# Nanobody substitutions against a CheY-like chemotaxis protein

Target, a CheY-like protein from Alphaproteobacteria: MLQTTRNLILVEDEPLLAMMLGQTVQELGWIIDGTAYTEAGAYDLLSKCHPKLALLDLHLGATTSLAIASACRDRHIPVVFMTGYTARDIPPQCGDAPIVSKPFSSDELERAIARATENSAT

Starting nanobody: QVQLQESGGGLVEAGGSLRLSCLGSGLTTPFAIMGWFRQAPGKEREFVASINLDGSSINYADSVKGRFTISRDNAKNTVYLQMSSLKPEDTAVYYCAGLTPTYRLVWGQGTQVTVSS

A model of the two together, with the target as the first chain:
């Protein structure tokens, strides 16, 4: 049976933040296919899963998630970026993906997710 | 100013027990999640345990399950880590962390735990 599932991957290098984000998106009705804390882990998730959404922290320690976002875009997976207050400039590689700036509310995250997924129906 | 301050670290023999405390200050609302992390010399900081506001969601790293217990006292804005059956591998600086309802992560300064063999 094919069912439209709301499944996502989460890429966030801070484990406590990843846990809280995970709880929030589950309360919004999402199923988490996996959580990655590194760029390499995120590529591994994309090789094993077919998510309908990717939540990406823009900065993953010393690297960014921009390459992961490009891989998501190539697979037609909508992206929402999360950025810290120290990453004020938005790289053009983010494109038109919604961005939430930390600190943000659960309502802000929900609205960003809605915007990212509203045009993904086929 | 939101701050976290750990206490209770020290030197303990293998097989012993230790209780860490972490006091939050400067809050107008409680942390949504509080947790403990640790960093051993030459290693990356790793997750140890977390607890949500009402204690309904508690998580442990596999390496500490059954030996460590996290709890919190919301009236005191304090989170605790009861450590038992300590091993030399548990030697690390232990950090308290709190996540506000607005997804702001606050770290403590850390407390040293040393487990001698």
């Amino acid at each position: 049976m094919l069912q439209t599932t709301r499944n996502l991957i989460l890429v966030e290098d801070e484990p406590l933040l990843a846990m809280m984000l995970g709880q929030t998106v589950q309360e919004l009705g999402w199923i988490i296919d996996g959580t990655a804390y590194t760029e390499a882990g995120a590529y591994d998730l994309l090789s094993k899963c077919h998510p309908k959404l990717a939540l990406l922290d823009l900065h993953l320690g010393a690297t960014t998630s921009l390459a992961i976002a490009s891989a998501c875009r190539d697979r037609h997976i909508p992206v929402v970026f999360m950025t810290g207050y120290t990453a004020r400039d938005i790289p053009p590689q983010c494109g038109d993906a919604p961005i939430v700036s930390k600190p943000f509310s659960s309502d802000e995250l929900e609205r960003a997710i809605a915007r990212a997924t509203e045009n993904s129906a086929t | 100013q939101v701050q976290l301050q750990e206490s209770g670290g020290g030197l303990v023999e293998a097989g012993g027990s230790l209780r860490l405390s972490c006091l939050g200050s400067g809050l107008t609302t409680p942390f949504a999640i509080m947790g403990w992390f640790r960093q051993a010399p030459g290693k990356e900081r790793e997750f140890v345990a977390s607890i949500n506001l009402d204690g309904s969601s508690i998580n442990y790293a596999d390496s500490v399950k059954g030996r460590f217990t996290i709890s919190r006292d919301n009236a005191k804005n304090t989170v605790y880590l009861q450590m038992s059956s300590l091993k030399p591998e548990d030697t690390a600086v232990y950090y308290c962390a709190g996540l506000t309802p607005t997804y702001r992560l606050v770290w403590g300064q850390g407390t040293q735990v040393t487990v001698s063999s």

The site on the target combines helical residues (Pro15, Leu16, Leu17, Met19, Met20, Leu21, Gln23, Thr24, Ser106) with loop residues (Glu14 and Lys102 to Ser105). Numbering is sequential along each chain, without an antibody scheme. Every structure and binding verdict here comes from computation rather than experiment.

Each mutant is built on and compared with the current lead, initially the starting nanobody.

## G98F

Does G98F strengthen binding to the target?

Prediction: No, binding gets weaker. The binder's Gly98, in CDR3, only grazes target Leu16, and the mutant cannot be placed reliably. There may be no room for a ring.

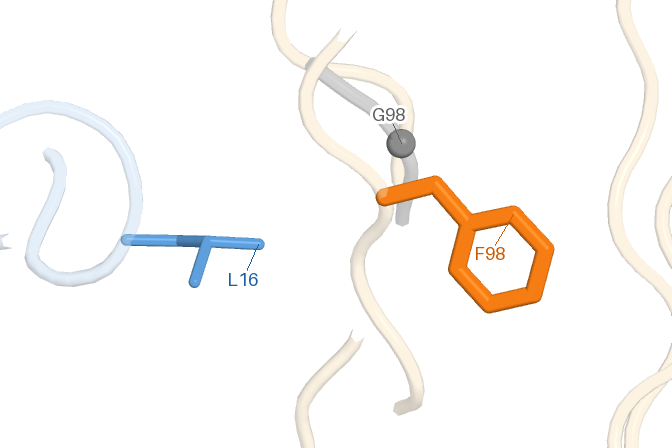
G98F beside target Leu16, with the old side chain gray, the new one orange and target residues blue. Only one of the repeated predictions is pictured each time, with dashes for its possible hydrogen bonds; the description keeps to bonds found in a majority of the models.

## I33Q/G35W

Does the I33Q/G35W mutant hold the target more tightly?

Prediction: Seemingly not; its grip loosens. In CDR1, Ile33 rests against target Met20 and Gly35 skims target Leu16. No dependable pose emerges, and either the polar glutamine or the bulky tryptophan could be responsible.

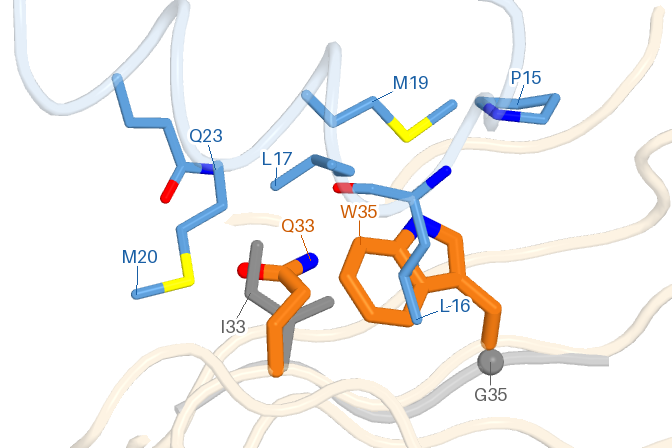
I33Q/G35W laid onto the earlier pose, near target Leu16, Met19 and Met20.

## Y103V

Would Y103V leave binding unaffected?

Prediction: No, binding would drop. Tyr103 in CDR3 packs against the target's Leu17, Met20, Leu21 and Phe104 and hydrogen-bonds to its Thr24 and Ser106. Valine, which leaves the pose uncertain, is probably too short to fill this pocket.

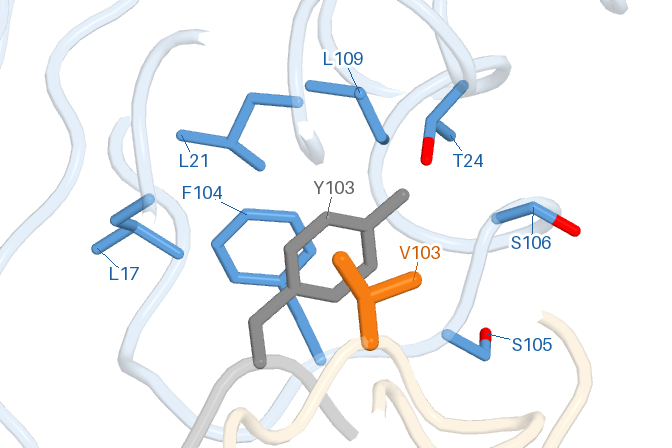
Y103V among target Leu17, Leu21, Thr24 and Phe104.

## G98N/T100S

Does G98N/T100S favour or disfavour binding?

Prediction: It disfavours binding. The binder's Gly98 and Thr100 only brush target Leu16 and Met20, respectively, yet the mutant has no trustworthy pose. Such faint contacts explain little, and the two effects cannot be separated.

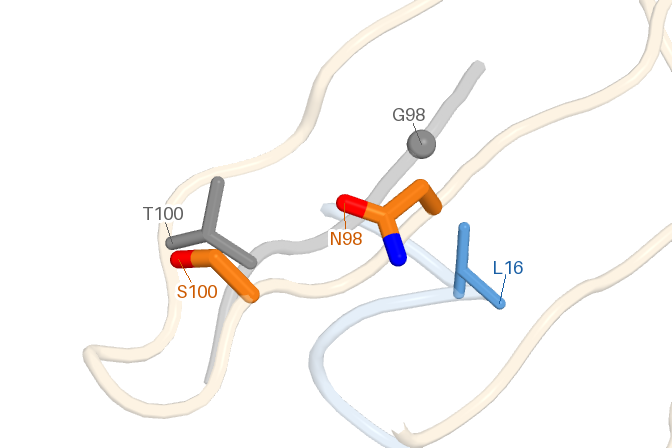
G98N/T100S near target Leu16.

## G98K

Which way does affinity move with G98K?

Prediction: Downward. A long, charged side chain replaces the glycine beside target Leu16, and the pose is unresolved. Since phenylalanine also loses here, added bulk is a plausible common cause.

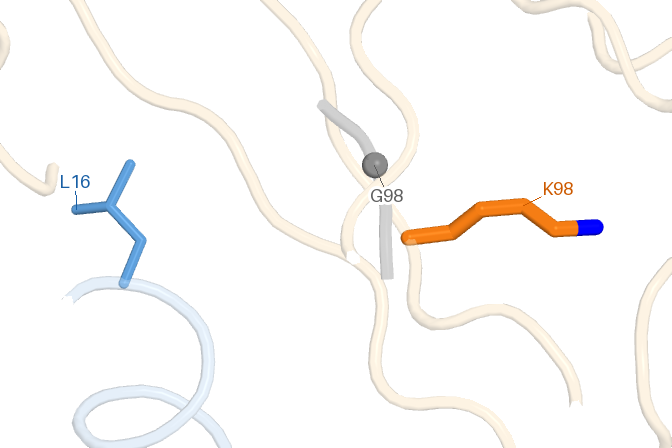
G98K next to target Leu16.

## G98R/Y103L

Does G98R/Y103L strengthen binding?

Prediction: No, it weakens binding. Arginine adds bulk and charge near target Leu16, while leucine removes the ring and hydroxyl that engage the target's pocket. Either could account for the lack of a convincing pose.

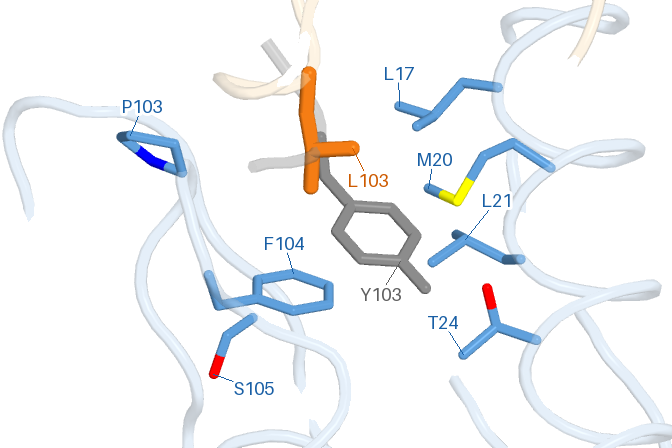
The Y103L substitution among target Leu17, Met20, Leu21 and Phe104.

## A32V

Does the A32V mutant grip the target more tightly?

Prediction: Seemingly not; its hold slackens. Ala32 in CDR1 lies against target Met20. Valine is also nonpolar but gives no reliable pose, suggesting a fit too close for two extra methyl groups.

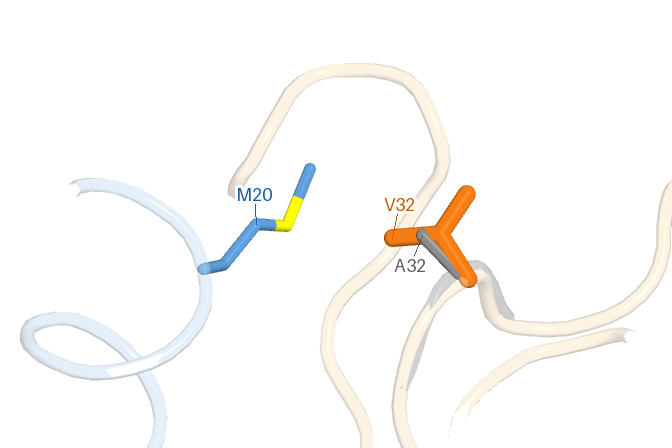
A32V laid onto the earlier pose, beside target Met20.

## Y103F

Is it true that Y103F leaves binding unaffected?

Prediction: No, binding would rise. Phenylalanine gives up the hydrogen bonds to target Thr24 and Ser106, but keeps the packing against Leu17, Met20, Leu21 and Phe104 and now packs against Thr24 too. The ring appears to matter more than the hydroxyl, whose bonds may only repay the cost of leaving water. This mutant becomes the current lead.

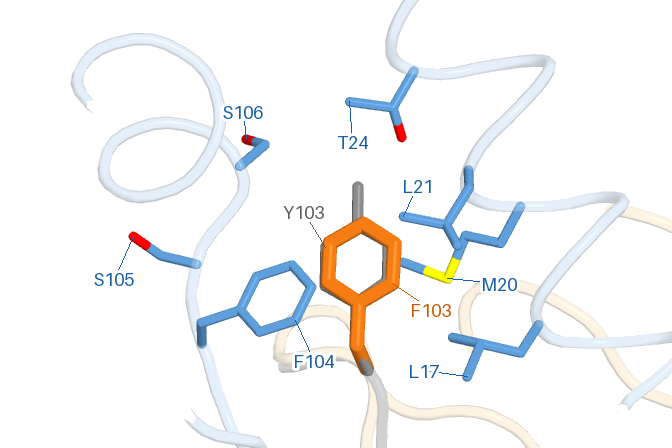
Y103F with target Leu17, Met20, Leu21, Thr24, Phe104 and Ser106.

## F103I

Does F103I favour or disfavour binding?

Prediction: It strongly disfavours binding. The ring that spans from target Leu17 to Phe104 is gone, and no firm pose remains. Isoleucine is hydrophobic but branched, so shape probably counts as well as chemistry.

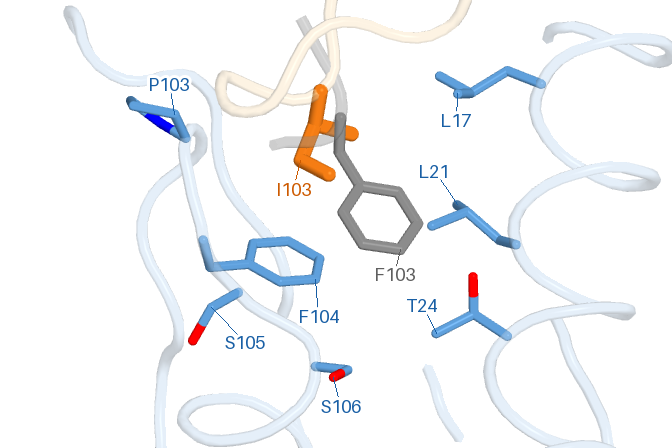
F103I among target Leu17, Leu21, Thr24 and Phe104.

## F103W

In which direction does F103W move affinity?

Prediction: Sharply downward. Tryptophan is still aromatic, but the mutant cannot be positioned with confidence. Its double ring may be too large for the target pocket that holds phenylalanine.

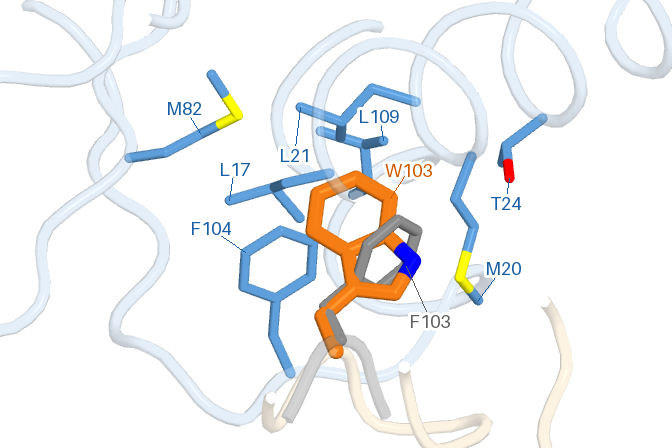
F103W laid onto the earlier pose, among target Leu17, Met20, Leu21 and Phe104.

## L99I/F103L

Does L99I/F103L strengthen binding?

Prediction: No, binding gets much weaker. In the current lead, Leu99 of CDR3 covers target Leu16, Leu17 and Met20, and Phe103 occupies the pocket alongside. The mutant's pose is doubtful. Ring loss would fit the earlier results, but neither substitution is tested alone.

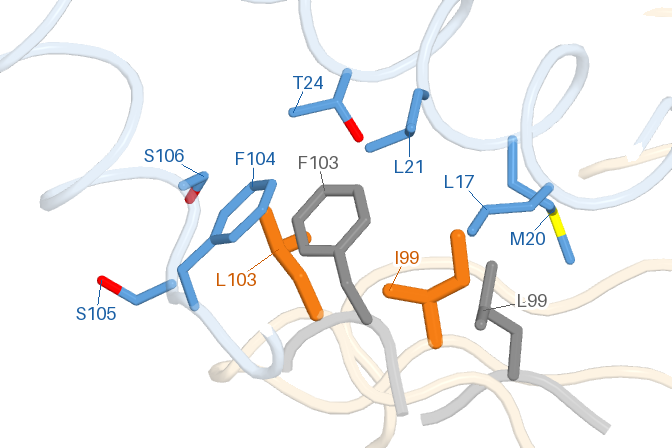
L99I/F103L near target Leu17, Met20, Leu21 and Phe104.

## I33M

Does the I33M mutant hold on more tightly?

Prediction: Seemingly yes, and by a wide margin. The binder's Ile33 meets target Leu16, Met19 and Met20 in the current lead, and methionine meets the same residues, so the contacts alone do not explain the gain. Its flexible, unbranched chain may settle more closely onto this hydrophobic face. I33M joins Y103F in the current lead.

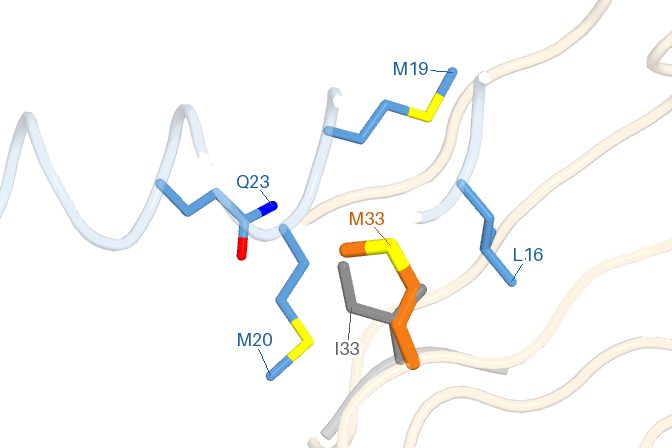
I33M against target Leu16, Met19 and Met20.

## T102P

Would T102P leave binding unchanged?

Prediction: No, binding would drop steeply. Thr102 in CDR3 rests on target Pro103 and Phe104 and makes a backbone-to-backbone hydrogen bond with the latter. Proline lacks an amide hydrogen and restricts the backbone, either of which could disrupt this pairing. No credible pose results.

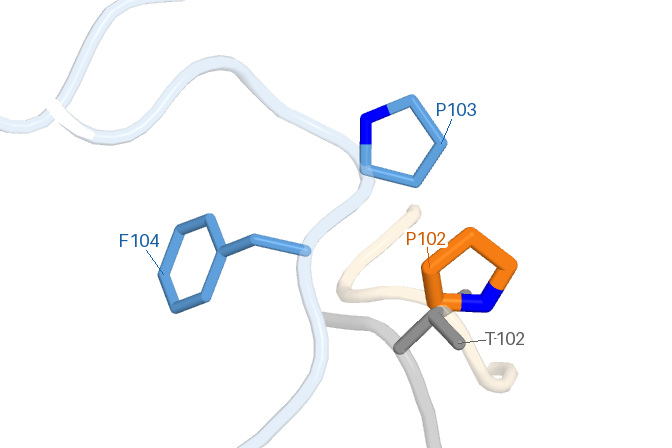
T102P laid onto the earlier pose, beside target Pro103 and Phe104.

## G98R

Does G98R on its own favour or disfavour binding?

Prediction: It disfavours binding heavily. Glycine's light touch on target Leu16 gives way to an uncertain pose. Every replacement tried here loses, so the binder may need glycine's small size or its backbone freedom.

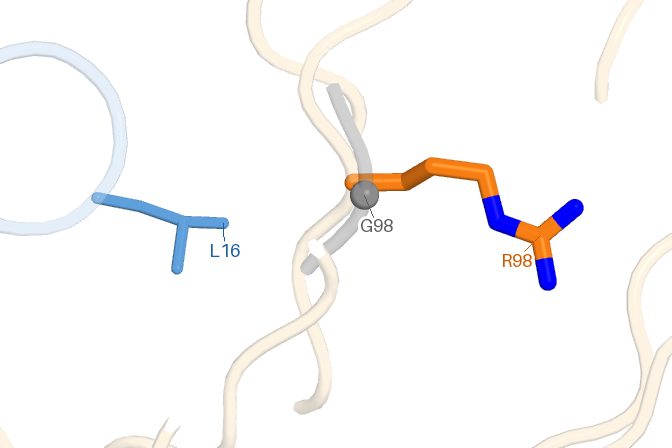
G98R laid onto the earlier pose, near target Leu16.

## L99V/R104Q

Which way does affinity move with L99V/R104Q?

Prediction: Upward. The binder's smaller Val99 keeps leucine's contacts with target Leu16, Leu17 and Met20. Its neutral Gln104 packs against target Pro103, which arginine only skimmed, and its Leu105 picks up a contact with target Leu16 that the preceding lead lacks. CDR3 may sit more snugly, though neither substitution can be credited alone. Both enter the current lead.

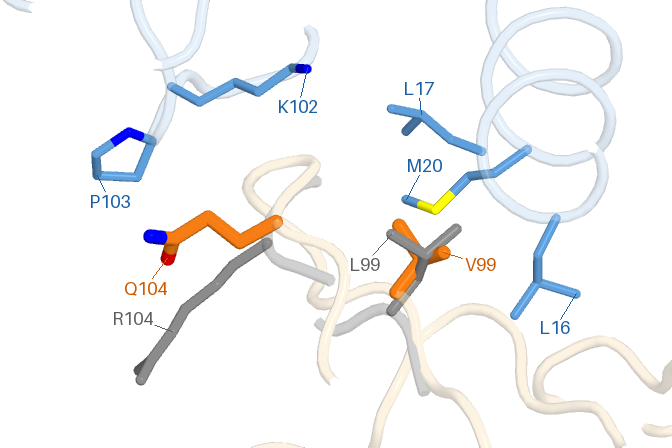
L99V/R104Q with target Leu16, Leu17, Met20 and Pro103.

## F103Y

Does F103Y strengthen binding?

Prediction: No, binding stays about the same. Tyrosine keeps the ring's packing, adds packing against target Ser106 and restores the hydrogen bonds to Thr24 and Ser106. Again the hydroxyl brings no net benefit, although in this background it has no clear cost. The current lead keeps Phe103.

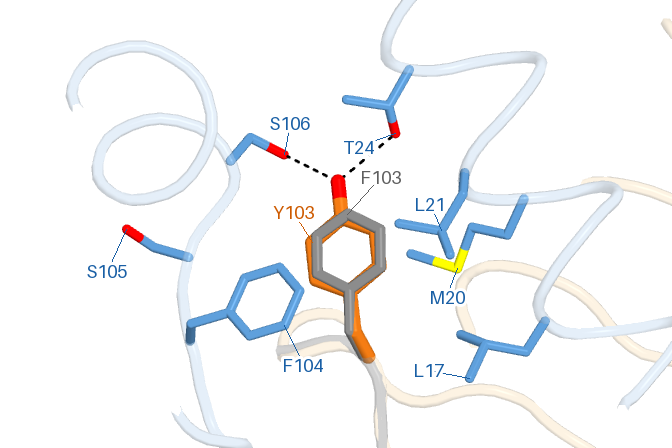
F103Y with target Leu17, Leu21, Thr24, Phe104 and Ser106.

## F103D

Does the F103D mutant hold the target more tightly?

Prediction: Seemingly not; its grip loosens greatly. Aspartate offers a short, charged group where the ring met target Leu17, Met20, Leu21 and Phe104, and no secure pose is found. It would probably underfill the pocket and be costly to bury.

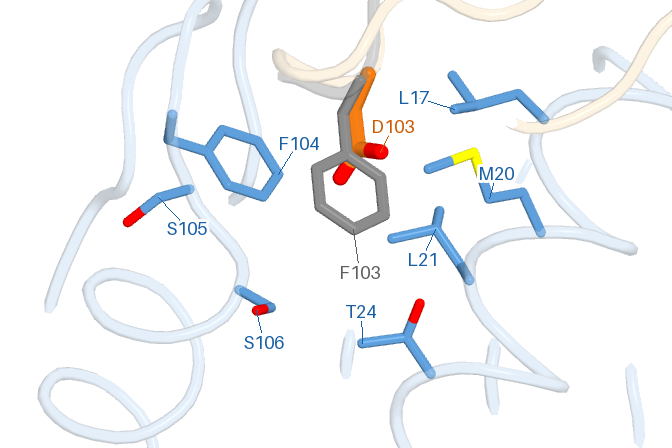
F103D laid onto the earlier pose, among target Leu17, Met20, Leu21 and Phe104.

## G35S

Is it true that G35S leaves binding unaffected?

Prediction: No, binding would drop. The binder's Ser35 packs against target Leu16, which glycine scarcely reaches, so the added contact does not translate into a gain. A hydroxyl may be unwelcome against leucine, or space may be tight. Gly35 stays.

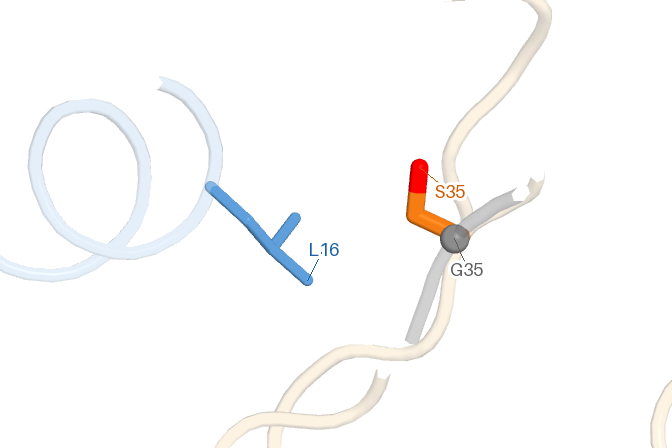
G35S beside target Leu16.

## The final design

The best design overall carries I33M/L99V/Y103F/R104Q. It is predicted to bind far better than the starting nanobody, with a confidently modelled interface.

Final nanobody: QVQLQESGGGLVEAGGSLRLSCLGSGLTTPFAMMGWFRQAPGKEREFVASINLDGSSINYADSVKGRFTISRDNAKNTVYLQMSSLKPEDTAVYYCAGVTPTFQLVWGQGTQVTVSS

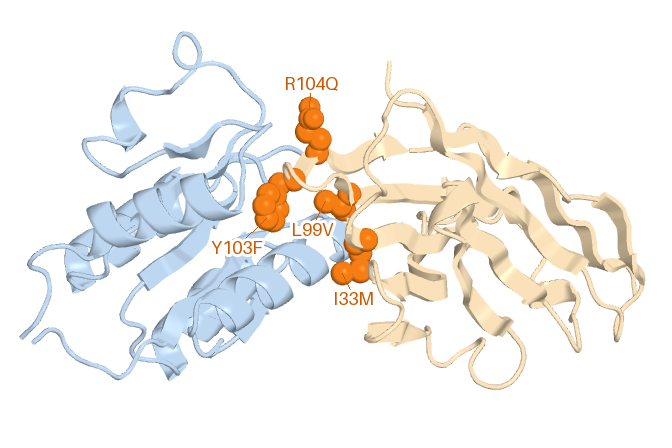
The final complex, with the target pale blue, the binder pale orange and side chains that differ from the start as orange spheres.

## What this target wants from a binder

The predictions favour close nonpolar packing on the target's helical face from Leu16 to Leu21. At binder position 103, they favour a single six-membered aromatic ring in the pocket formed by target Leu17, Met20, Leu21, Thr24 and Phe104. Phenylalanine matches or beats tyrosine, while aliphatic residues, tryptophan and aspartate are best avoided.

The binder's Met33, preferred over isoleucine, covers target Leu16, Met19 and Met20, and its small Ala32 sits against Met20. Val99 and Gln104 are favoured as a pair, meeting the target's helix and Pro103, respectively. The binder's Phe37, Phe47 and Leu105 add packing around target Glu14, Pro15, Leu16 and Met19, though none is varied.

The predictions also favour keeping the backbone hydrogen bond from binder Thr102 to target Phe104, avoiding proline at 102 and valine at 32, and leaving glycine at binder positions 35 and 98.